The target is the methyltransferase FkbM domain-containing protein from Simkania.

Target sequence: MITRLAIILCFLFSMMKLQAETVNLVQYEKKIFSQAGEDGVIEQIFNMIGISTKYYVEFGAIDGHAYSNTKYLREFKGWTGLLMDCDYEDLSINLHKHFITAENINELFELHNVPYDLDLLSIDIDGIDFYVWHALDEKYRPRLVVIEYNPNFPPPLDYVIPYNPAHQWDHTRYFGASISALYKLGLQKKYTLVYGRGGNLYFISDELVTASFQNANDIFKLYQNGFHVPDPKNRPLISSDEALRSWSERSFREN

Starting binder sequence: MSESERIEIQIEIVKELAAELYEVYLELLEESGDYDPEDVEKRDKKMEEINEMIEEMEEKLEKGEDNDELLKLIIKLMREMQKVVIEWLLENLQ

The two are predicted to dock like this:
């Protein structure tokens, strides 16, 4: 039966590839200010899906310059937005010092008057990315979400670290969530996975998807292998379903 | 071959893939030995939704719907089938 499912999947992707000339997003990778090729990929995706508000939000923005997924848009493309980081503040670029959690993200968006129809949400906070995106109110509807994932766990491995807003990355493979976990969250939020590279996944709102996106939702083809060292402490990982259940139970008790 | 003939062939292939997917679904149910009516109904709803999209597509083809609109429906249907296949692969690959 697994072989039959794989064959059906191959036929479906082959048929979709024949419908339109597909765009191979790897060809658009271009590092301008981003850590890797994110700037070029982001630009090409917006060429494909269009722009609304030209408004971004970036979590874990550092000083707003180093490894920024938003600096190119801000400085060269006329975008505006909100930057947040736990250690840095620079009001000249709307960078605010906040410790982001799943509990406070909606209050932070309200505080800073984030438009519901923002274009880009960039999430890179080294541990709780899954939980913060889950907790974000669905009234906020970015056209593109770029989110860090743990590339050390290929499909079908569905792993998330337990929710811990105090988590600090120790440079091992113990962080964040696997591609399978974030794919399932994206389905819940009505987002389509369209690309994965450089430790980032790219999700677009379901209504924006066209046949031009090569391998959309194919987590087996979009997965890129990670290179982080094993966790010497062998700390536990949980499934995405268990992560959401335990978060709901914690959130209920704390209110 | 005309564009309309190509679309009719694609509709037939998608229907065959949907039938194959339904057979795999039945095998999954039999292997689990789990015939909980609520679980069966939940999974059958996905296959029913796919069948309803096929019926909509066939009705529009019969009424002479524009080829571009038929192609959009074919693509949407194939994406829904992909989601089901990927979900079942994730559940059964361990």
């Amino acid at each position: 039966m697994i072989t039959r499912l794989a064959i059906i999947l191959c036929f479906l992707f082959s048929m979709m590839k024949l419908q339109a000339e597909t765009v191979n997003l790897v060809q658009y990778e271009k590092k301008i200010f981003s850590q890797a090729g994110e700037d070029g990929v982001i630009e090409q995706i917006f060429n494909m899906i269009g722009i609304s508000t030209k408004y971004y939000v970036e979590f874990g923005a550092i000083d707003g310059h180093a490894y920024s997924n938003t600096k190119y848009l801000r400085e060269f493309k006329g975008w505006t937005g909100l930057l947040m980081d736990c250690d840095y503040e620079d009001l000249s670029i709307n960078l605010h010092k906040h410790f982001i959690t799943a509990e406070n993200i909606n209050e932070l968006f309200e505080l800073h008057n984030v438009p519901y129809d923002l274009d880009l949400l960039s999430i890179d906070i080294d541990g709780i990315d899954f939980y913060v995106w889950h907790a974000l109110d669905e009234k906020y509807r970015p056209r593109l979400v770029v989110i860090e994932y743990n590339p050390n766990f290929p499909p079908p491995l569905d792993y998330v670290i337990p929710y811990n807003p105090a988590h600090q990355w120790d440079h091992t493979r113990y962080f964040g969530a696997s591609i399978s976990a974030l794919y399932k969250l994206g389905l819940q939020k009505k987002y389509t996975l369209v690309y994965g590279r450089g430790g980032n996944l790219y999700f677009i709102s379901d209504e924006l998807v066209t046949a031009s996106f090569q391998n959309a939702n194919d987590i087996f083809k979009l997965y890129q292998n990670g290179f982080h060292v094993p966790d010497p402490k062998n700390r536990p990982l949980i499934s995405s379903d268990e992560a959401l259940r335990s978060w709901s139970e914690r959130s209920f008790r704390e209110n | 071959m005309s564009e309309s003939e190509r679309i009719e062939i694609q509709i037939e292939i998608v229907k065959e893939l949907a039938a194959e997917l339904y057979e795999v679904y039945l095998e999954l149910l039999e292997e689990s030995g789990d015939y909980d009516p609520e679980d069966v109904e939940k999974r059958d709803k996905k296959m029913e939704e796919i069948n309803e999209m096929i019926e909509e597509m066939e009705e529009k083809l019969e009424k002479g719907e524009d080829n571009d609109e038929l192609l959009k429906l074919i693509i949407k249907l194939m994406r829904e089938m992909q989601k089901v296949v990927i979900e079942w692969l994730l559940e059964n690959l361990q």

All structures and outcomes described here are computed predictions, and none has been measured.

## Design 1: E20D/L21Q

Both edits fall in the binder's helix 1, where E20 forms a salt bridge with target R4, and E20 and L21 both lie against target I8. Predicted affinity is far lower, so the starting sequence remains the working design. The variant cannot be placed reliably on the target, leaving its contacts unknown. A polar glutamine may be a poor neighbour for I8, though this pair does not separate the two edits.

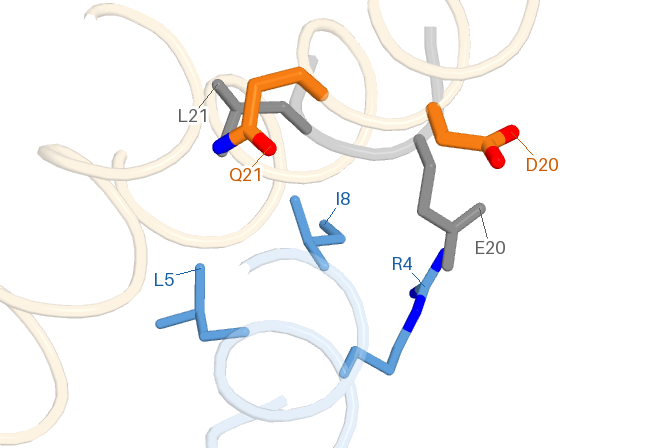
E20D/L21Q laid onto the earlier pose near target R4, L5 and I8, with old side chains gray, new ones orange and target residues blue. Each close-up shows one of several predicted models, with close polar atoms joined by dashes; some don't hold up in repeat predictions, and the text doesn't count them.

## Design 2: L17A/M81S

Binder L17 in helix 1 touches target F11 and L12, and binder M81 reaches the same L12 from helix 3. This design is predicted to bind worse and is set aside. Its placement is uncertain, but shrinking both side chains probably strips hydrophobic cover from L12.

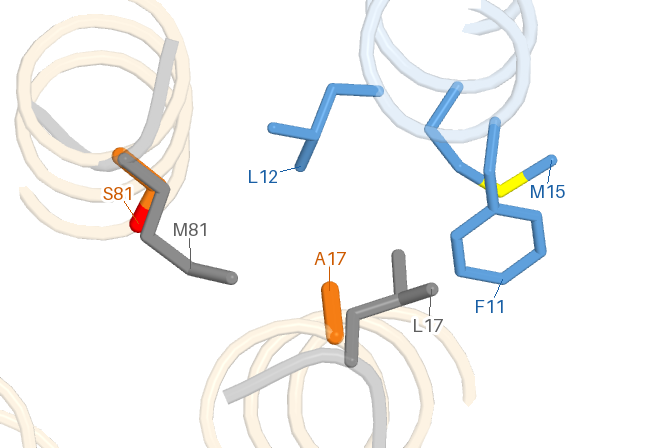
L17A/M81S beside target F11, L12 and M15.

## Design 3: Q10V/Q82A

Binder Q10 rests on target M15 and hydrogen bonds to target Q19, while binder Q82 lies among target L9, L12 and F13. The predicted effect is negative, and both glutamines stay. No dependable complex emerges. Valine cannot make a side-chain hydrogen bond and alanine has little reach, so either edit could be responsible.

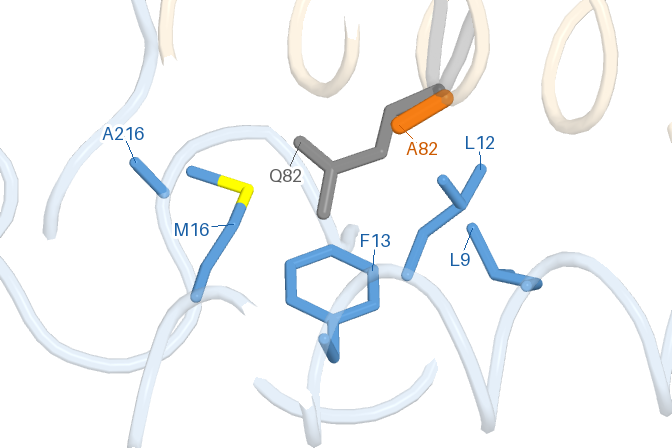
Q82A laid onto the earlier pose, with target L9, L12, F13 and M16.

## Design 4: L17F/L89T

Binder L17, next to target F11 and L12, becomes aromatic. Binder L89, which meets target L5 and F220 near the end of helix 3, becomes smaller and more polar. The pair is predicted to diminish binding sharply and is dropped. Without a trustworthy structure, one can only suspect that the ring crowds its neighbours or that threonine covers L5 poorly.

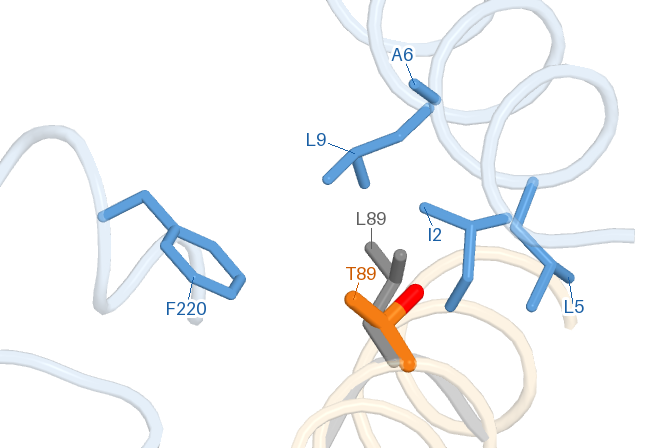
L89T among target I2, L5, L9 and F220.

## Design 5: V24T/I50V

Binder V24 in helix 1 contacts target M1, R4 and L5, whereas binder I50 in helix 2 has no lasting contact with the target. Predicted affinity is higher, and this becomes the working design.

T24 still touches M1 and L5 but no longer R4, and binder E23 loses its salt bridge to R4. V50 stays out of the interface. These contacts do not explain the gain. Threonine may suit this partly polar edge because it keeps valine's branched shape while adding a hydroxyl, but I50V could equally be acting through the binder's own fold.

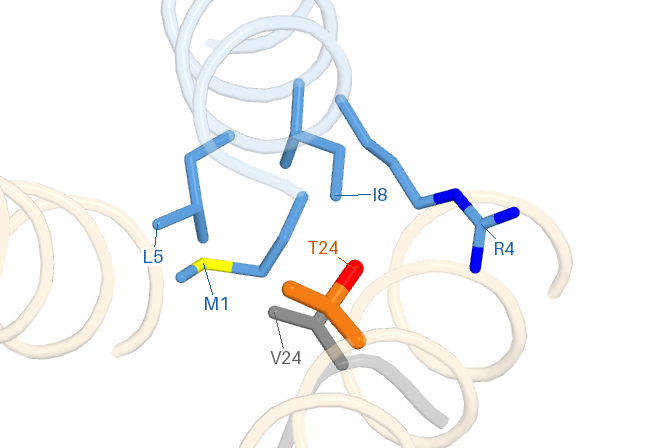
V24T with target M1, R4, L5 and I8.

## Design 6: V14W/L90N

Binder V14 sits against target M15, and binder L90 fits among target P156, Y183 and I219. Together the edits are predicted to be strongly deleterious, and neither is kept. The binding geometry is unresolved. Tryptophan may be too large for the space beside M15, and asparagine would bring an amide into a largely nonpolar site.

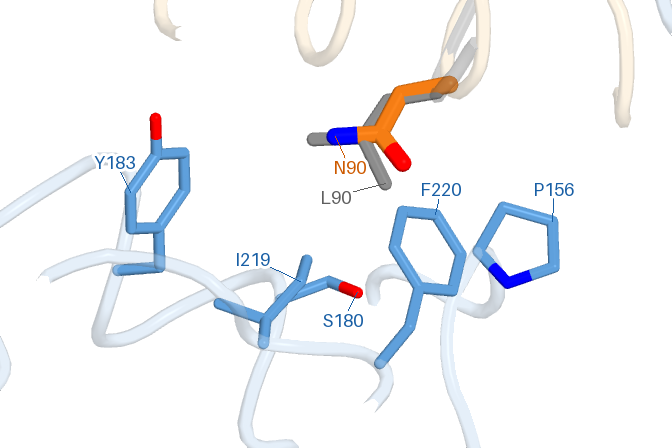
L90N laid onto the earlier pose near target P156, Y183 and I219.

## Design 7: L17M/R79Q

Binder L17 covers target F11 and L12. In helix 3, binder R79 leans on target M16 and hydrogen bonds to the backbone of target T210. The variant is predicted to bind much worse, so the working design stands. No clear pose is available to inspect. Glutamine may fall short of the backbone that arginine reaches, and flexible methionine may fit less snugly than leucine.

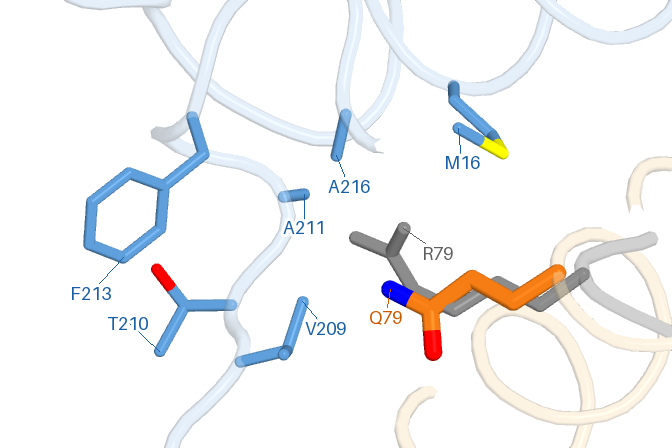
R79Q with target M16, V209 and T210.

## Design 8: R6Y/L93Y

Binder R6 makes no persistent target contact, while binder L93, in the loop after helix 3, nestles against target I2, P156 and F220. The predicted effect is strongly negative, and both edits are discarded. The new contacts cannot be read reliably. Location makes L93Y the likelier cause, perhaps through the bulk of its ring, although an effect of R6Y on helix 1 is not excluded.

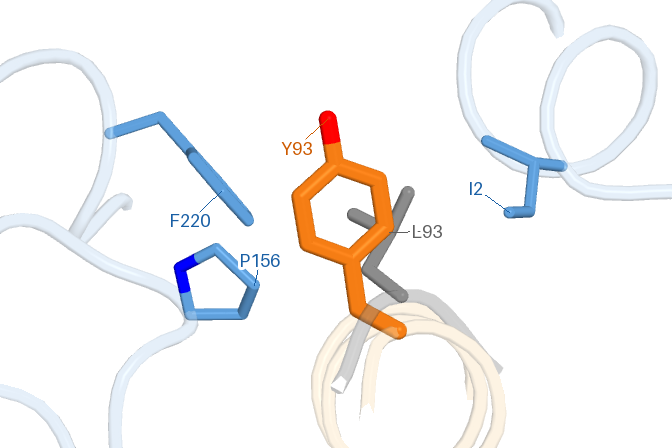
L93Y beside target I2, P156 and F220.

## Design 9: M81E/L93Y

The same replacement of binder L93 now accompanies an edit at binder M81, the neighbour of target L12. Predicted affinity is again far lower, and nothing carries forward. The complex is poorly defined, but burying a carboxylate against leucine should be costly, since it sheds water without gaining a partner. Suspicion of L93Y also grows, though it has not been tested alone.

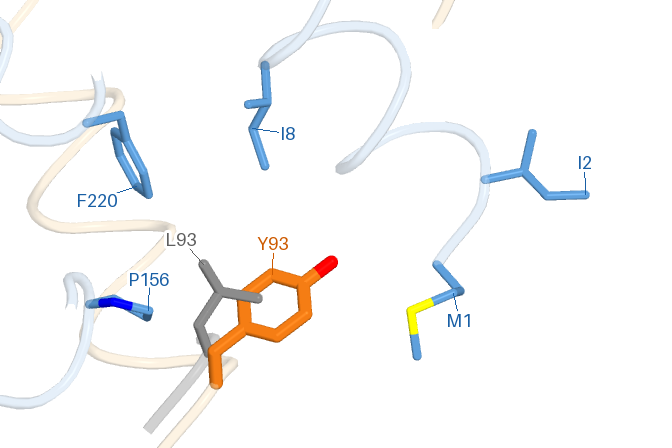
L93Y with target M1, I2, I8, P156 and F220.

## Design 10: V85I/L90I

In the binder's helix 3, V85 touches target L5, I8 and L9, and L90 touches target P156, Y183 and I219. The pair is predicted to boost binding greatly, and it joins V24T/I50V in the working design.

I85 keeps the same partners with an extra carbon. I90 retains I219 but trades P156 and Y183 for target D158, S180 and K184. Helix 1 responds too: binder L17 now reaches target I8, E23 regains its salt bridge with target R4, and T24 hydrogen bonds to that arginine. At the binder's tail, N92, L93 and Q94 lose contact with target M1, F220 and P156, respectively.

Fuller packing at 85 and a different branch point at 90 may let both helices seat more closely. The credit belongs to the pair, since neither edit is isolated.

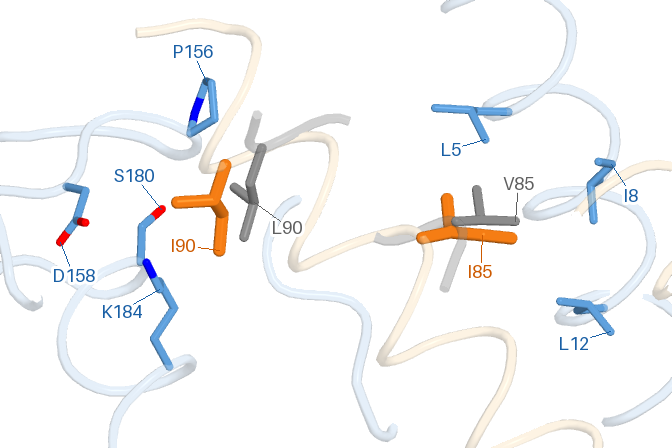
V85I/L90I with target L5, I8, P156, D158, S180 and K184.

## Design 11: Q10I/E91W

Binder Q10 contacts target M15 and hydrogen bonds to target Q19. Binder E91 forms a salt bridge with target K184, while also lying near the like charge of target D241. This design is predicted to bind far worse and is not retained. Its pose is uncertain. Any relief from repulsion by D241 may be outweighed by losing the salt bridge, accommodating tryptophan or removing the amide at position 10.

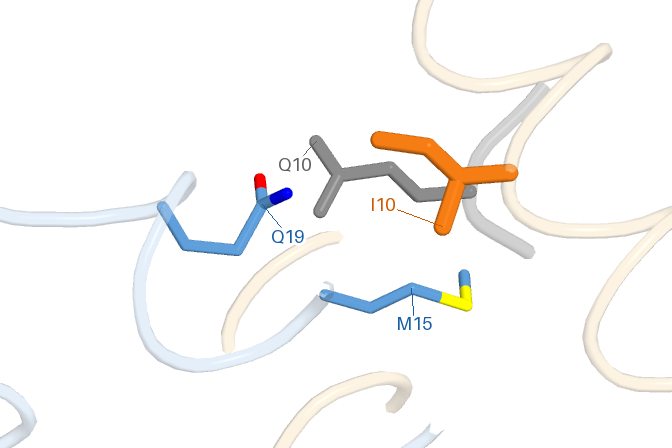
Q10I next to target M15 and Q19.

## Design 12: T24Y/K83L

Binder T24 touches target M1 and L5 and hydrogen bonds to target R4. Binder K83 runs along target L187 and N217, ending in a hydrogen bond to target T192 and a salt bridge with target D206. The edits are predicted to be highly deleterious, so both are dropped. There is no reliable structure, but leucine cannot reproduce lysine's polar interactions, and tyrosine may overfill a site that accepts valine and threonine.

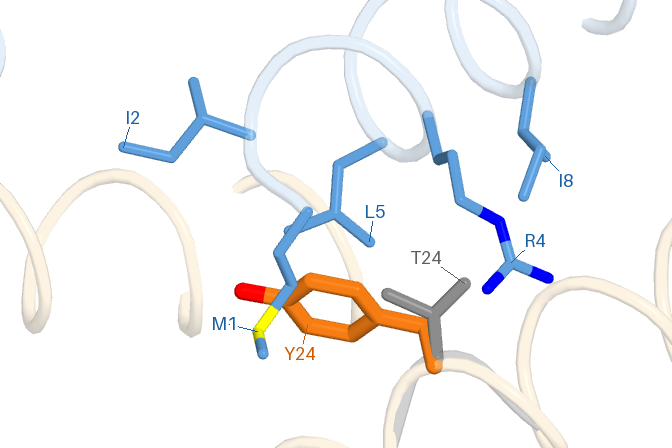
T24Y laid onto the earlier pose near target M1, R4 and L5.

## Design 13: L71Y/I90K

Binder L71 only grazes target Q19, whereas binder I90 is set against target D158, S180, K184 and I219. Predicted affinity is much lower, leaving the working design unchanged. The variant finds no well-defined placement. Lysine might pair with D158, but it would also put positive charge near K184 and give up a compact hydrophobic shape. The tyrosine's share is unknown.

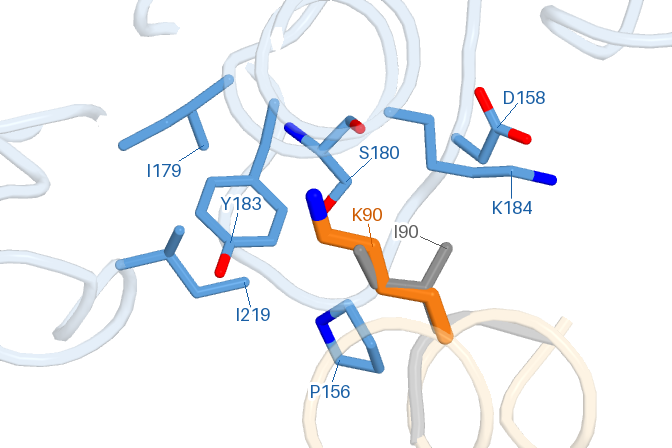
I90K laid onto the earlier pose among target D158, S180, K184 and I219.

## Design 14: I75A/M78I

Early in helix 3, binder I75 contacts target M16 and Q19, and binder M78 spans target L12, M15 and M16. The combination is predicted to be beneficial, and both edits enter the working design.

A75 touches only M16, while I78 keeps methionine's partners. Binder R79 gives up its hydrogen bond to the backbone of target T210, gains contact with target V209, and hydrogen bonds through its own backbone to target N217. Binder L89 loses target F220. Helix-favoring alanine and a less flexible residue at 78 may allow helix 3 to settle differently, though their contributions cannot be separated.

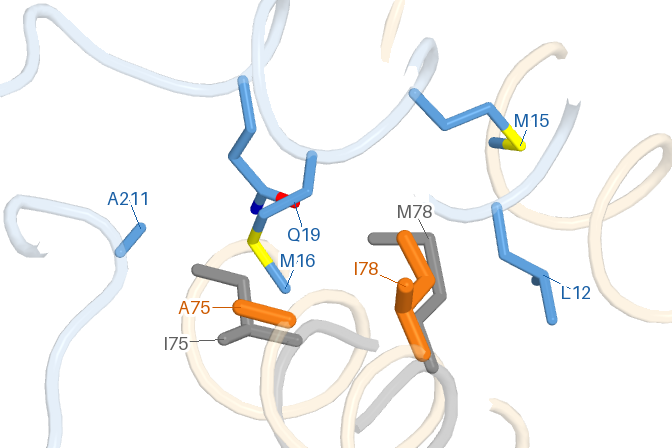
I75A/M78I with target L12, M15, M16 and Q19.

## Design 15: I13V/E20D

Each edit removes a carbon from a side chain in helix 1. Binder I13 touches target M15, and binder E20 lies on target I8 while forming a salt bridge with target R4. The pair is predicted to be roughly neutral, and the working design stays as it is.

V13 still meets M15 and D20 still meets I8, but the salt bridge is gone. It appears dispensable here, perhaps because binder E23 and E27 also engage R4. This points toward L21Q as the main problem in design 1, although the surrounding sequence has since changed.

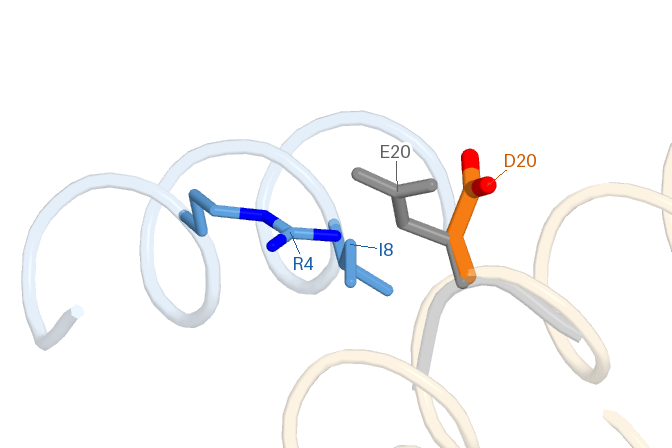
E20D beside target R4 and I8.

## Design 16: K83L/I90M

Binder K83 lies along target L187, T192 and N217, hydrogen bonding to T192 and pairing with target D206. Binder I90 contacts target D158, S180, K184 and I219. The edits are predicted to diminish binding severely, and neither is adopted. No credible pose results. Both designs containing K83L fare poorly, which suggests that lysine's polar interactions matter, but methionine may also be the wrong shape at 90.

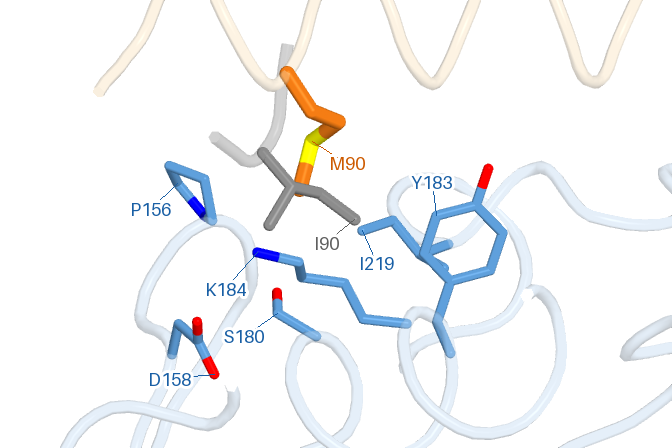
I90M among target D158, S180, K184 and I219.

## What the predictions favor

The best design is design 14, which carries V24T/I50V/I75A/M78I/V85I/L90I and is predicted to bind far better than the start.

Final sequence: MSESERIEIQIEIVKELAAELYETYLELLEESGDYDPEDVEKRDKKMEEVNEMIEEMEEKLEKGEDNDELLKLIAKLIREMQKVIIEWLIENLQ

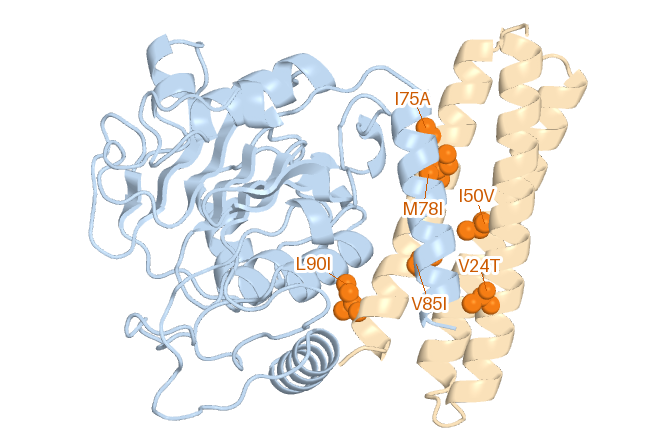
The final complex, with the target pale blue, the binder pale orange and side chains that differ from the start as orange spheres.

The predictions favor a binder whose helices 1 and 3 enclose the hydrophobic face of the target's N-terminal helix, formed by L5, I8, L9, L12, M15 and M16. Binder L17, I78, M81, I85 and L89 supply medium-sized nonpolar side chains, helped by the long Q82, while alanine suffices at 75 alongside I78. Binder I86 and I90 extend this surface toward target I219, and the largest predicted gain comes with isoleucine at both 85 and 90.

Around that core, the favored side chains are polar and matched to nearby partners. Binder T24 and the glutamates of helix 1 face target R4, although the salt bridge from position 20 seems optional. Binder R79 reaches the target backbone at V209, K83 pairs with target D206, and E91 pairs with target K184.

Because every edit comes paired with another, lessons about single positions remain inferences. Within that limit, the predictions disfavor polar or charged replacements at binder positions 21, 81, 89 and 90, aromatic bulk at 14, 17, 24 and 93, and loss of the long polar side chains at 10, 79, 82, 83 and 91. They favor modest adjustments of aliphatic shape that leave most of the polar rim intact.